Stepwise mutation of a minibinder against ribosomal protein uL22

The target is uL22, a protein of the large subunit of the bacterial ribosome. Its sequence is: MAFAVARARYLRIAPRKLRLVADLIRGKTVEEARTMLAYSLKRGAPLLSKVLESAVANAEYVATERNERIDSEEMLVTWITVDEGPTLRRFRPQPRGRATRIRKRSSHVELWLGEAVEAEEGAGVKATR

The binder is a 72-residue minibinder that starts from this sequence: HHLSPEERARKIAFLEAMIRMARKMRRWLRRNGIEDEDHPNYKSFKAFLRLMFAFAKKNGLEGMLADVADLQ

The two are predicted to dock like this:
Amino acid sequence: MAFAVARARYLRIAPRKLRLVADLIRGKTVEEARTMLAYSLKRGAPLLSKVLESAVANAEYVATERNERIDSEEMLVTWITVDEGPTLRRFRPQPRGRATRIRKRSSHVELWLGEAVEAEEGAGVKATR
Amino acid sequence: HHLSPEERARKIAFLEAMIRMARKMRRWLRRNGIEDEDHPNYKSFKAFLRLMFAFAKKNGLEGMLADVADLQ
Repeated sequence: MAFAVARARYLRIAPRKLRLVADLIRGKTVEEARTMLAYSLKRGAPLLSKVLESAVANAEYVATERNERIDSEEMLVTWITVDEGPTLRRFRPQPRGRATRIRKRSSHVELWLGEAVEAEEGAGVKATR
Repeated sequence: HHLSPEERARKIAFLEAMIRMARKMRRWLRRNGIEDEDHPNYKSFKAFLRLMFAFAKKNGLEGMLADVADLQ
């Protein structure tokens, strides 16, 4: 069985905004997540796409190292979290006035892929309500 | 029948990794104050626990679960 992890730190996006996109792909297959991220207009979508592809690459690397075959597209996003990263305080220069403070929030993401090989029949039919 | 010693060692190592993952999930949930069973990350955690317990039972490794009773 294979598990893969990818992390991205210091992503230039507020955690709340990134969590909205993370929620879309939680529990999805890699194939489904790729499609959802590719067609999303949300600013977090390309950021999570890179994390997802990094996790896929890690899974394929481990499988090759162990001489195992995997179906990476059928792997599931089993866990994804978005944590608050540092907030950078910047000053925007303004003519003839005091500088305006701006805050640049950041996020840390951790994404896990797992195989669905031993999933119970009910696990794929999570209550939609 | 009996697993080879090499095969059993791989199963043990995998279950140990699952236990570490489950503890990380629980720490994250506690750090964020998430106790609501309907929260998406809580649901992911419970689903992972079910897989971990099923894996241990299937492979005769239930004894390793004594240390994780508090995850439930």

The site is a face of the target's β-sheet, where the aromatic residues Phe3, Trp79 and Trp112 lie beside the polar Arg7, Thr81, Asp83 and Glu110. The binder covers it with helices 1 and 2. All structures and outcomes here are computed rather than measured, so real binding may differ.

Step 1 mutates the binder's Met21 to Phe and Met25 to Val in helix 1, and Asn41 to Phe in helix 2. Met21 rests on target Phe3 and Trp112, Met25 on Trp79 and Trp112, and Asn41 on Trp79. The predicted effect is negative, and the starting design remains the running best. The variant cannot be placed reliably on the target, and no single mutation can be blamed.

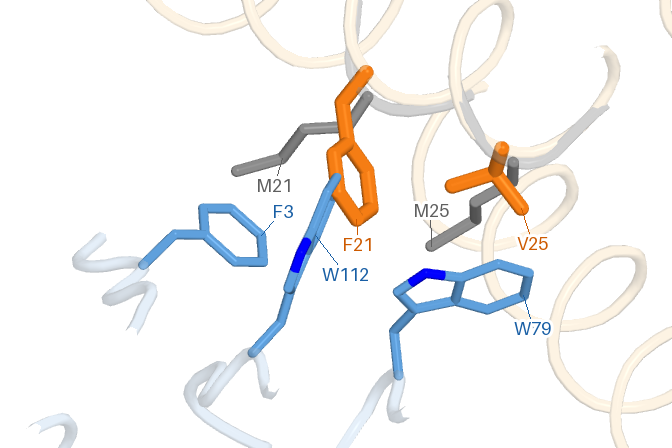
Met21 to Phe and Met25 to Val, overlaid on the earlier pose, with old side chains gray, new ones orange and target Phe3, Trp79 and Trp112 blue. Only one of the repeated predictions is pictured each time, with dashes for its possible hydrogen bonds; the discussion ignores those that don't recur across predictions.

Step 2 changes Lys24 to Phe, Arg31 to Lys and Asn41 to Leu. Binder Lys24 forms a salt bridge with target Glu110 and lies against Trp112, near the like charge of Arg7. Arg31 grazes target Asp83, and Asn41 contacts Trp79. The set is expected to reduce affinity and is dropped. Its binding mode is uncertain. Both variants so far make position 41 hydrophobic, a possible but unproven shared cause.

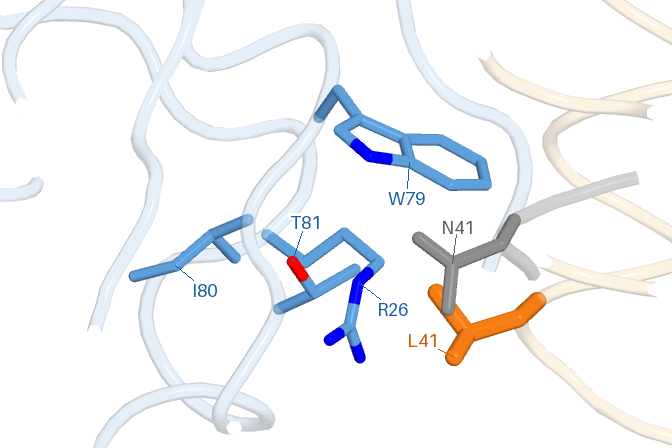
Asn41 to Leu, with target Arg26, Trp79, Ile80 and Thr81.

In step 3 the mutation is Met18 to Tyr, at a helix 1 position that only brushes target Phe3. It is predicted to strengthen binding greatly, and the variant becomes the running best. Tyr18 now lies against Phe3, probably because a rigid ring offers a broader surface than the flexible methionine.

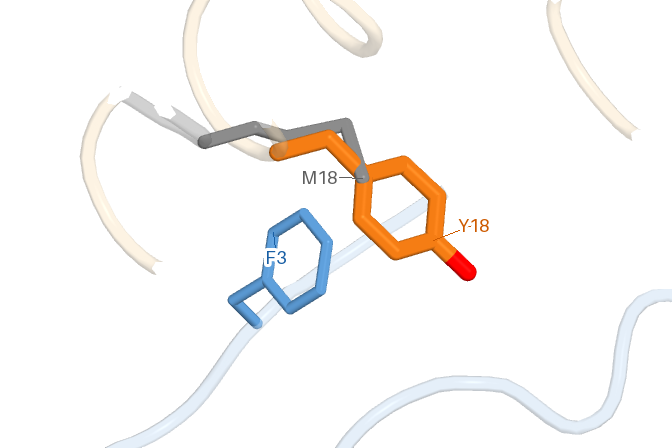
Met18 to Tyr, with target Phe3.

Step 4 combines Met21 to Tyr, Met25 to Tyr and Ser44 to Gln. The methionines cover the target's aromatic patch, and Ser44, in helix 2, touches target Trp79. The predicted effect is strongly negative, so none is kept. No dependable pose emerges. Larger side chains may crowd the middle of the interface, although the three mutations cannot be separated.

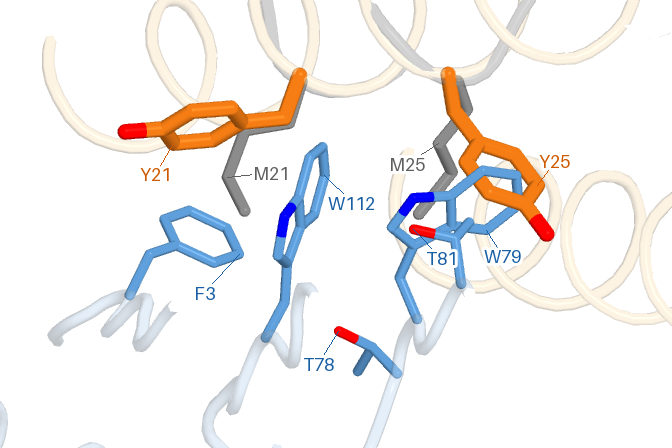
Met21 to Tyr and Met25 to Tyr, overlaid on the earlier pose, with target Phe3, Thr78, Trp79, Thr81 and Trp112.

Step 5 changes Asn32 to Phe in helix 1 and Pro40 to Ala in helix 2. Asn32 just reaches target Asp83, while Pro40 sits against target Arg26. The pair is predicted to be very harmful and is discarded. The binder's placement becomes unclear. Proline restricts the backbone, so its loss might loosen helix 2, but the new phenylalanine could equally be responsible.

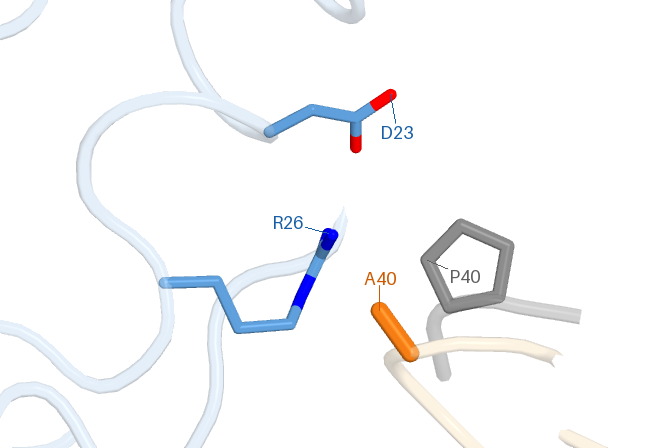
Pro40 to Ala, with target Asp23 and Arg26.

Step 6 mutates Phe14 to Tyr, where helix 1 meets target Met1 and Phe3. Predicted binding is about the same, and the running best keeps Phe14. The tyrosine stays against Met1 and hydrogen bonds to its backbone but leaves Phe3, so gain and loss may cancel.

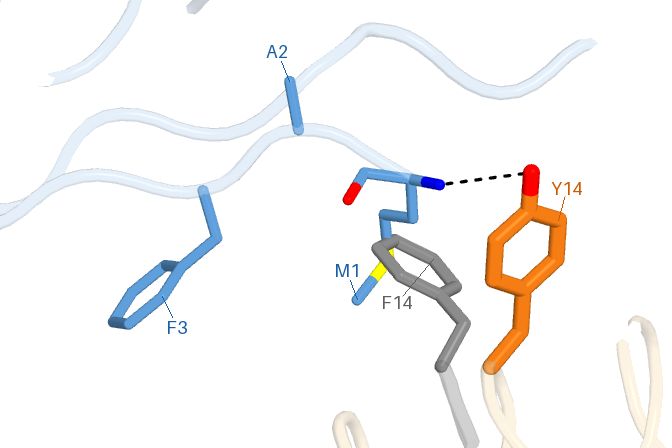
Phe14 to Tyr, with target Met1, Ala2 and Phe3.

Step 7 changes Lys24 to Tyr and Trp28 to Tyr, a turn apart in helix 1. Lys24 still pairs with target Glu110 and touches Trp112 near Arg7, while Trp28 lies on target Trp79 and Thr81 and hydrogen bonds to Asp83. Together the mutations are expected to enhance affinity, and both are carried forward. Tyr24 hydrogen bonds to Glu110 and rests against it and Trp112. Tyr28 keeps the tryptophan's contacts and also fits against Asp83. A neutral donor at position 24 plausibly satisfies Glu110 without repelling Arg7, though neither mutation is tested alone.

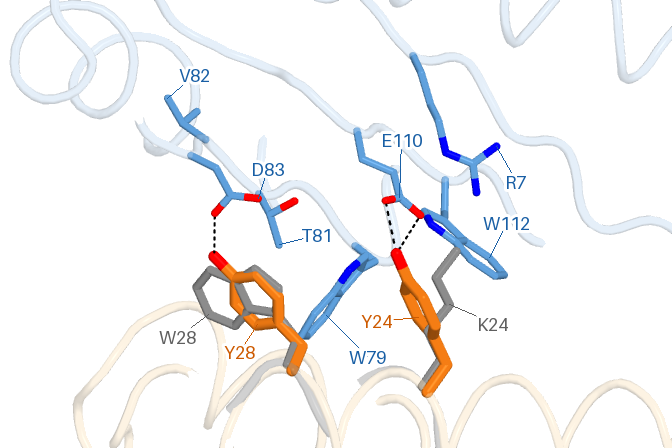
Trp28 to Tyr and Lys24 to Tyr, with target Arg7, Trp79, Thr81, Val82, Asp83, Glu110 and Trp112.

In step 8 the mutation is Phe48 to Asn, at a helix 2 position in marginal contact with target Thr78. It is predicted to weaken binding sharply and is not adopted. The complex has no trustworthy pose, so contacts cannot explain why asparagine fares poorly in this sequence.

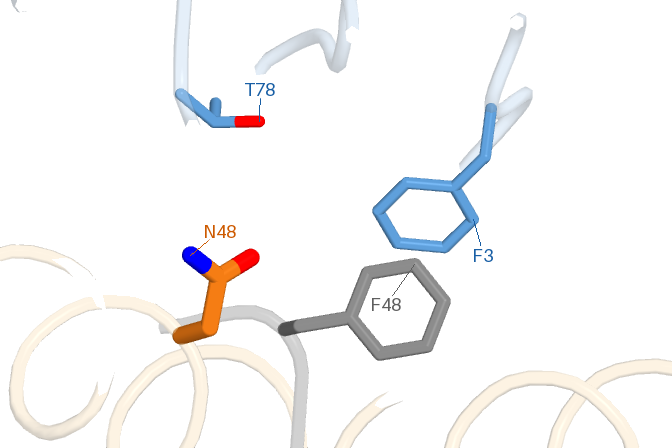
Phe48 to Asn, with target Phe3 and Thr78.

Step 9 changes Ala17 to Glu in helix 1, where the alanine has no consistent target contact. The mutation is predicted to be harmless but brings no gain, and Ala17 stays. Glu17 reaches target Phe3, and binder Leu51 picks up target Val117. A carboxylate has little to offer a nonpolar ring, which may explain the lack of benefit.

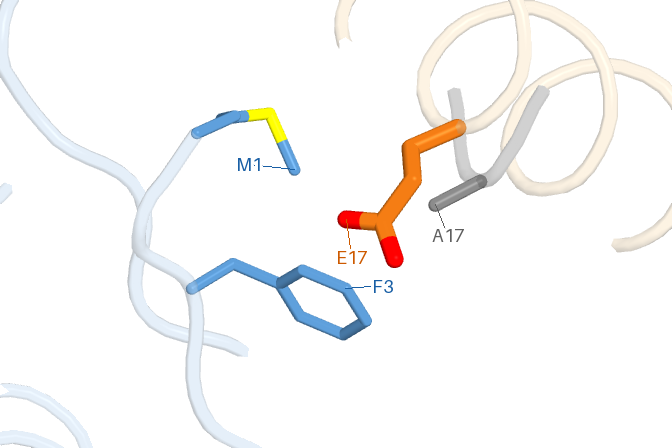
Ala17 to Glu, with target Met1 and Phe3.

Step 10 combines Met25 to Gln, Phe48 to Asn and Asn59 to Tyr. Met25 lies on target Trp79, Phe48 skims target Thr78, and Asn59, in helix 2, has no stable partner on the target. The combination is predicted to be helpful and becomes the running best. Gln25 remains on Trp79, Asn48 hydrogen bonds to the backbone of Thr78, and Tyr59 still makes no lasting contact. Elsewhere, binder Phe14 gains target Ala2, and binder Lys58 forms a salt bridge with target Glu118. Since Phe48 to Asn alone is predicted to be very harmful, its effect apparently depends on one or both of its companions, perhaps through a small change in how the helices settle.

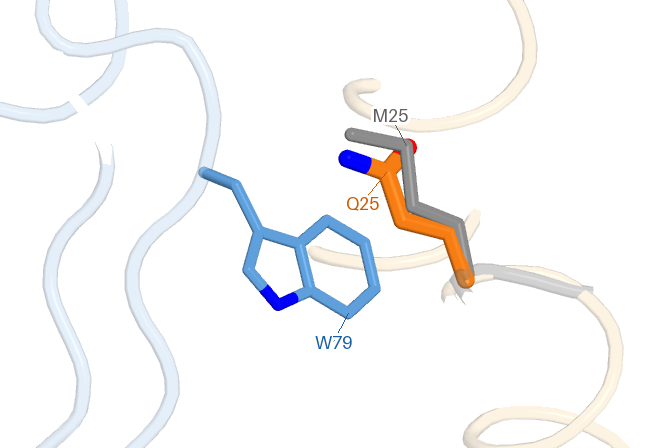
Met25 to Gln, with target Trp79.

Step 11 mutates Ala17 to Val. In the running best, this alanine now touches target Phe3. The mutation is expected to reduce affinity and is set aside. Val17 still meets Phe3, but the binder shifts, bringing its Phe55 onto target Met1 and breaking the salt bridge from its Lys58 to target Glu118. Glutamate is tolerated here in the earlier design, so valine's branching near the backbone may matter more than its size.

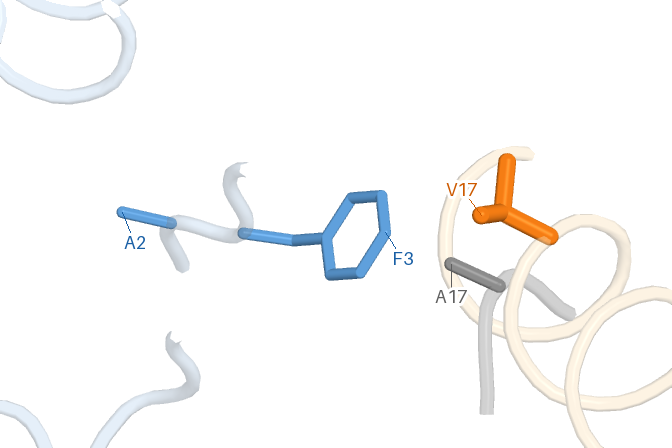
Ala17 to Val, with target Ala2 and Phe3.

Step 12 changes Tyr28 to Val, Ala47 to Phe and Lys58 to Arg. Tyr28 spans target Trp79, Thr81 and Asp83, with a hydrogen bond to the last. In helix 2, Ala47 lightly touches target Arg129, and Lys58 pairs with Glu118. The predicted effect is strongly negative, and the running best stands. No reliable pose is found. Valine has neither the reach nor the hydroxyl of tyrosine, which makes it a likely contributor, though the bulk of Phe47 may also matter.

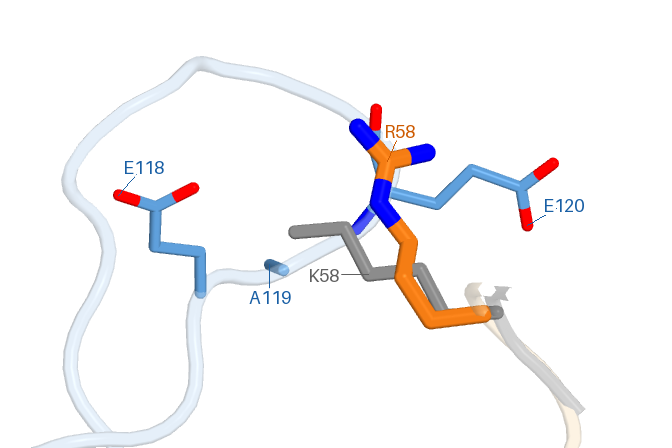
Lys58 to Arg, overlaid on the earlier pose, with target Glu118, Ala119 and Glu120.

Step 13 mutates Arg10 to Ile and Leu29 to Ile in helix 1, and Phe45 to Tyr in helix 2. Arg10 has no regular target contact, and the other two only graze target Trp79. This set is predicted to weaken binding and is not kept. The new residues are just as peripheral, yet the binder moves and its Phe14 loses target Ala2. The cause may be indirect, such as altered packing between the helices.

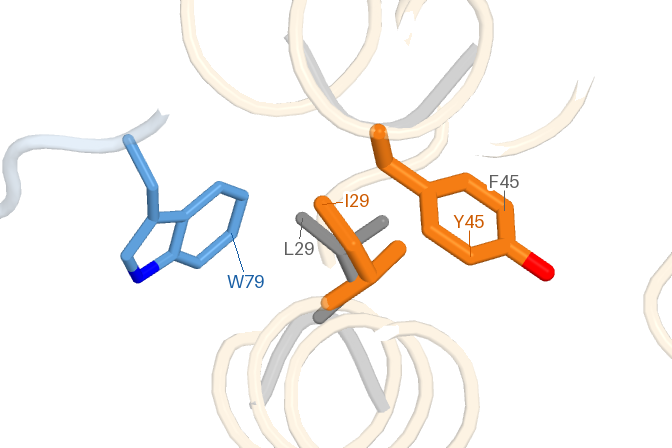
Phe45 to Tyr and Leu29 to Ile, with target Trp79.

Step 14 pairs Ala13 to Gln with Phe14 to Tyr in helix 1. Ala13 makes no persistent contact, while Phe14 now lies against target Ala2 and Glu115. Expected affinity hardly changes, and neither mutation is retained. Gln13 does not engage the target. Tyr14 touches target Met1 and Ala2 and hydrogen bonds to target Glu68 but gives up Glu115, and binder Tyr18 gains Ala2. As in step 6, the hydroxyl seems to trade contacts without net benefit.

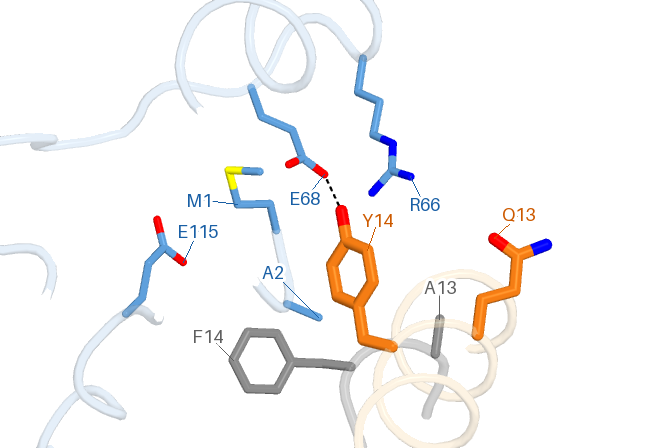
Phe14 to Tyr and Ala13 to Gln, with target Met1, Ala2, Arg66, Glu68 and Glu115.

Step 15 tests Lys58 to Arg alone, replacing the salt-bridge partner of target Glu118. The predicted effect is neutral, and Lys58 stays. Arg58 pairs with target Glu120 instead, suggesting that either cation suits this acidic loop. The predicted loss in step 12 therefore probably involves the mutations at position 28, position 47 or both.

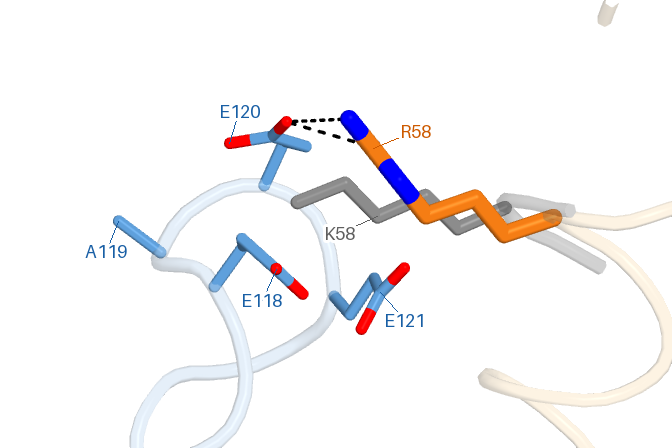
Lys58 to Arg, with target Glu118, Ala119, Glu120 and Glu121.

Step 16 tests Ala13 to Gln alone, at a position with no settled target contact. It is predicted to leave binding about the same and is not adopted. Binder Lys43 gains a contact with target Arg129, but Gln13 itself finds no partner, which probably explains its lack of effect.

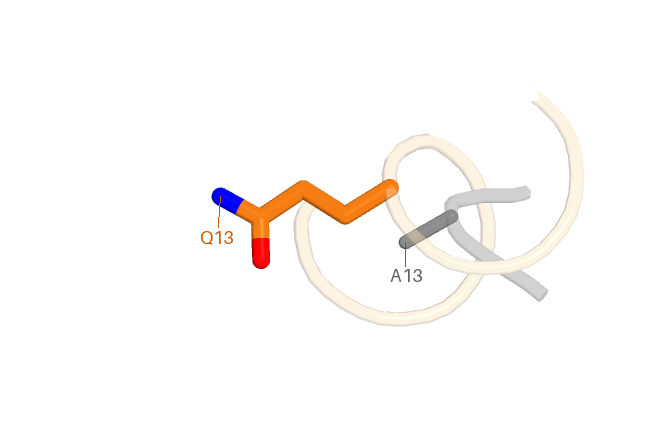
Ala13 to Gln, with no target residue near enough to be drawn.

The best design overall comes from step 10 and is predicted to bind far better than the start. It carries Met18 to Tyr, Lys24 to Tyr, Met25 to Gln, Trp28 to Tyr, Phe48 to Asn and Asn59 to Tyr, and its interface is modelled with confidence. Its sequence is: HHLSPEERARKIAFLEAYIRMARYQRRYLRRNGIEDEDHPNYKSFKANLRLMFAFAKKYGLEGMLADVADLQ

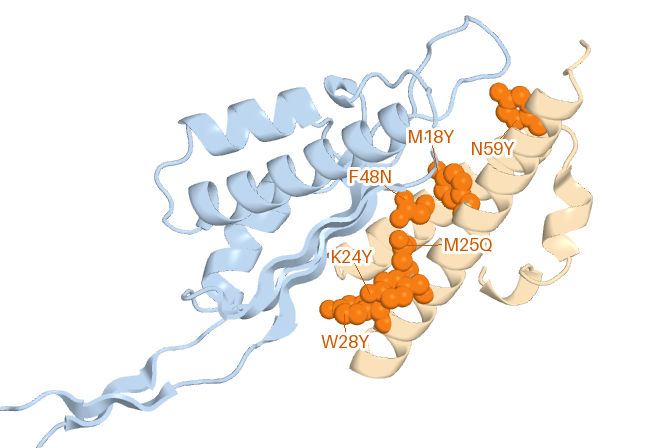
The final complex, with the target pale blue, the binder pale orange and side chains that differ from the start as orange spheres.

The predictions favor a binder whose helix 1 covers the target's aromatic patch and offers hydrogen bonds to the acids beside it. Tyrosine at binder position 18, against target Phe3 and Val117, gives the clearest single gain. Tyrosines at 24 and 28 are favored as a pair, lying on target Trp112 and Trp79 and bonding to Glu110 and Asp83. Around them, the favored binder has an aromatic ring at 14, alanine at 17, and the flexible Met21 and Gln25. On helix 2, Pro40 meets target Arg26, the small polar Asn41 and Ser44 meet Trp79, the hydrophobic Leu51 and Phe55 meet Val117, and a cation at 58 reaches the acidic loop. Binder Asn48, bonded to the backbone of target Thr78, is favored only in the design that also has Gln25 and Tyr59.

The predictions disfavor valine at binder position 17 and Asn48 introduced alone. With less certainty, because the mutations come in groups, they also disfavor aromatic rings at 21 and 25, hydrophobic residues at 41, the loss of Pro40 and a short nonpolar side chain at 28.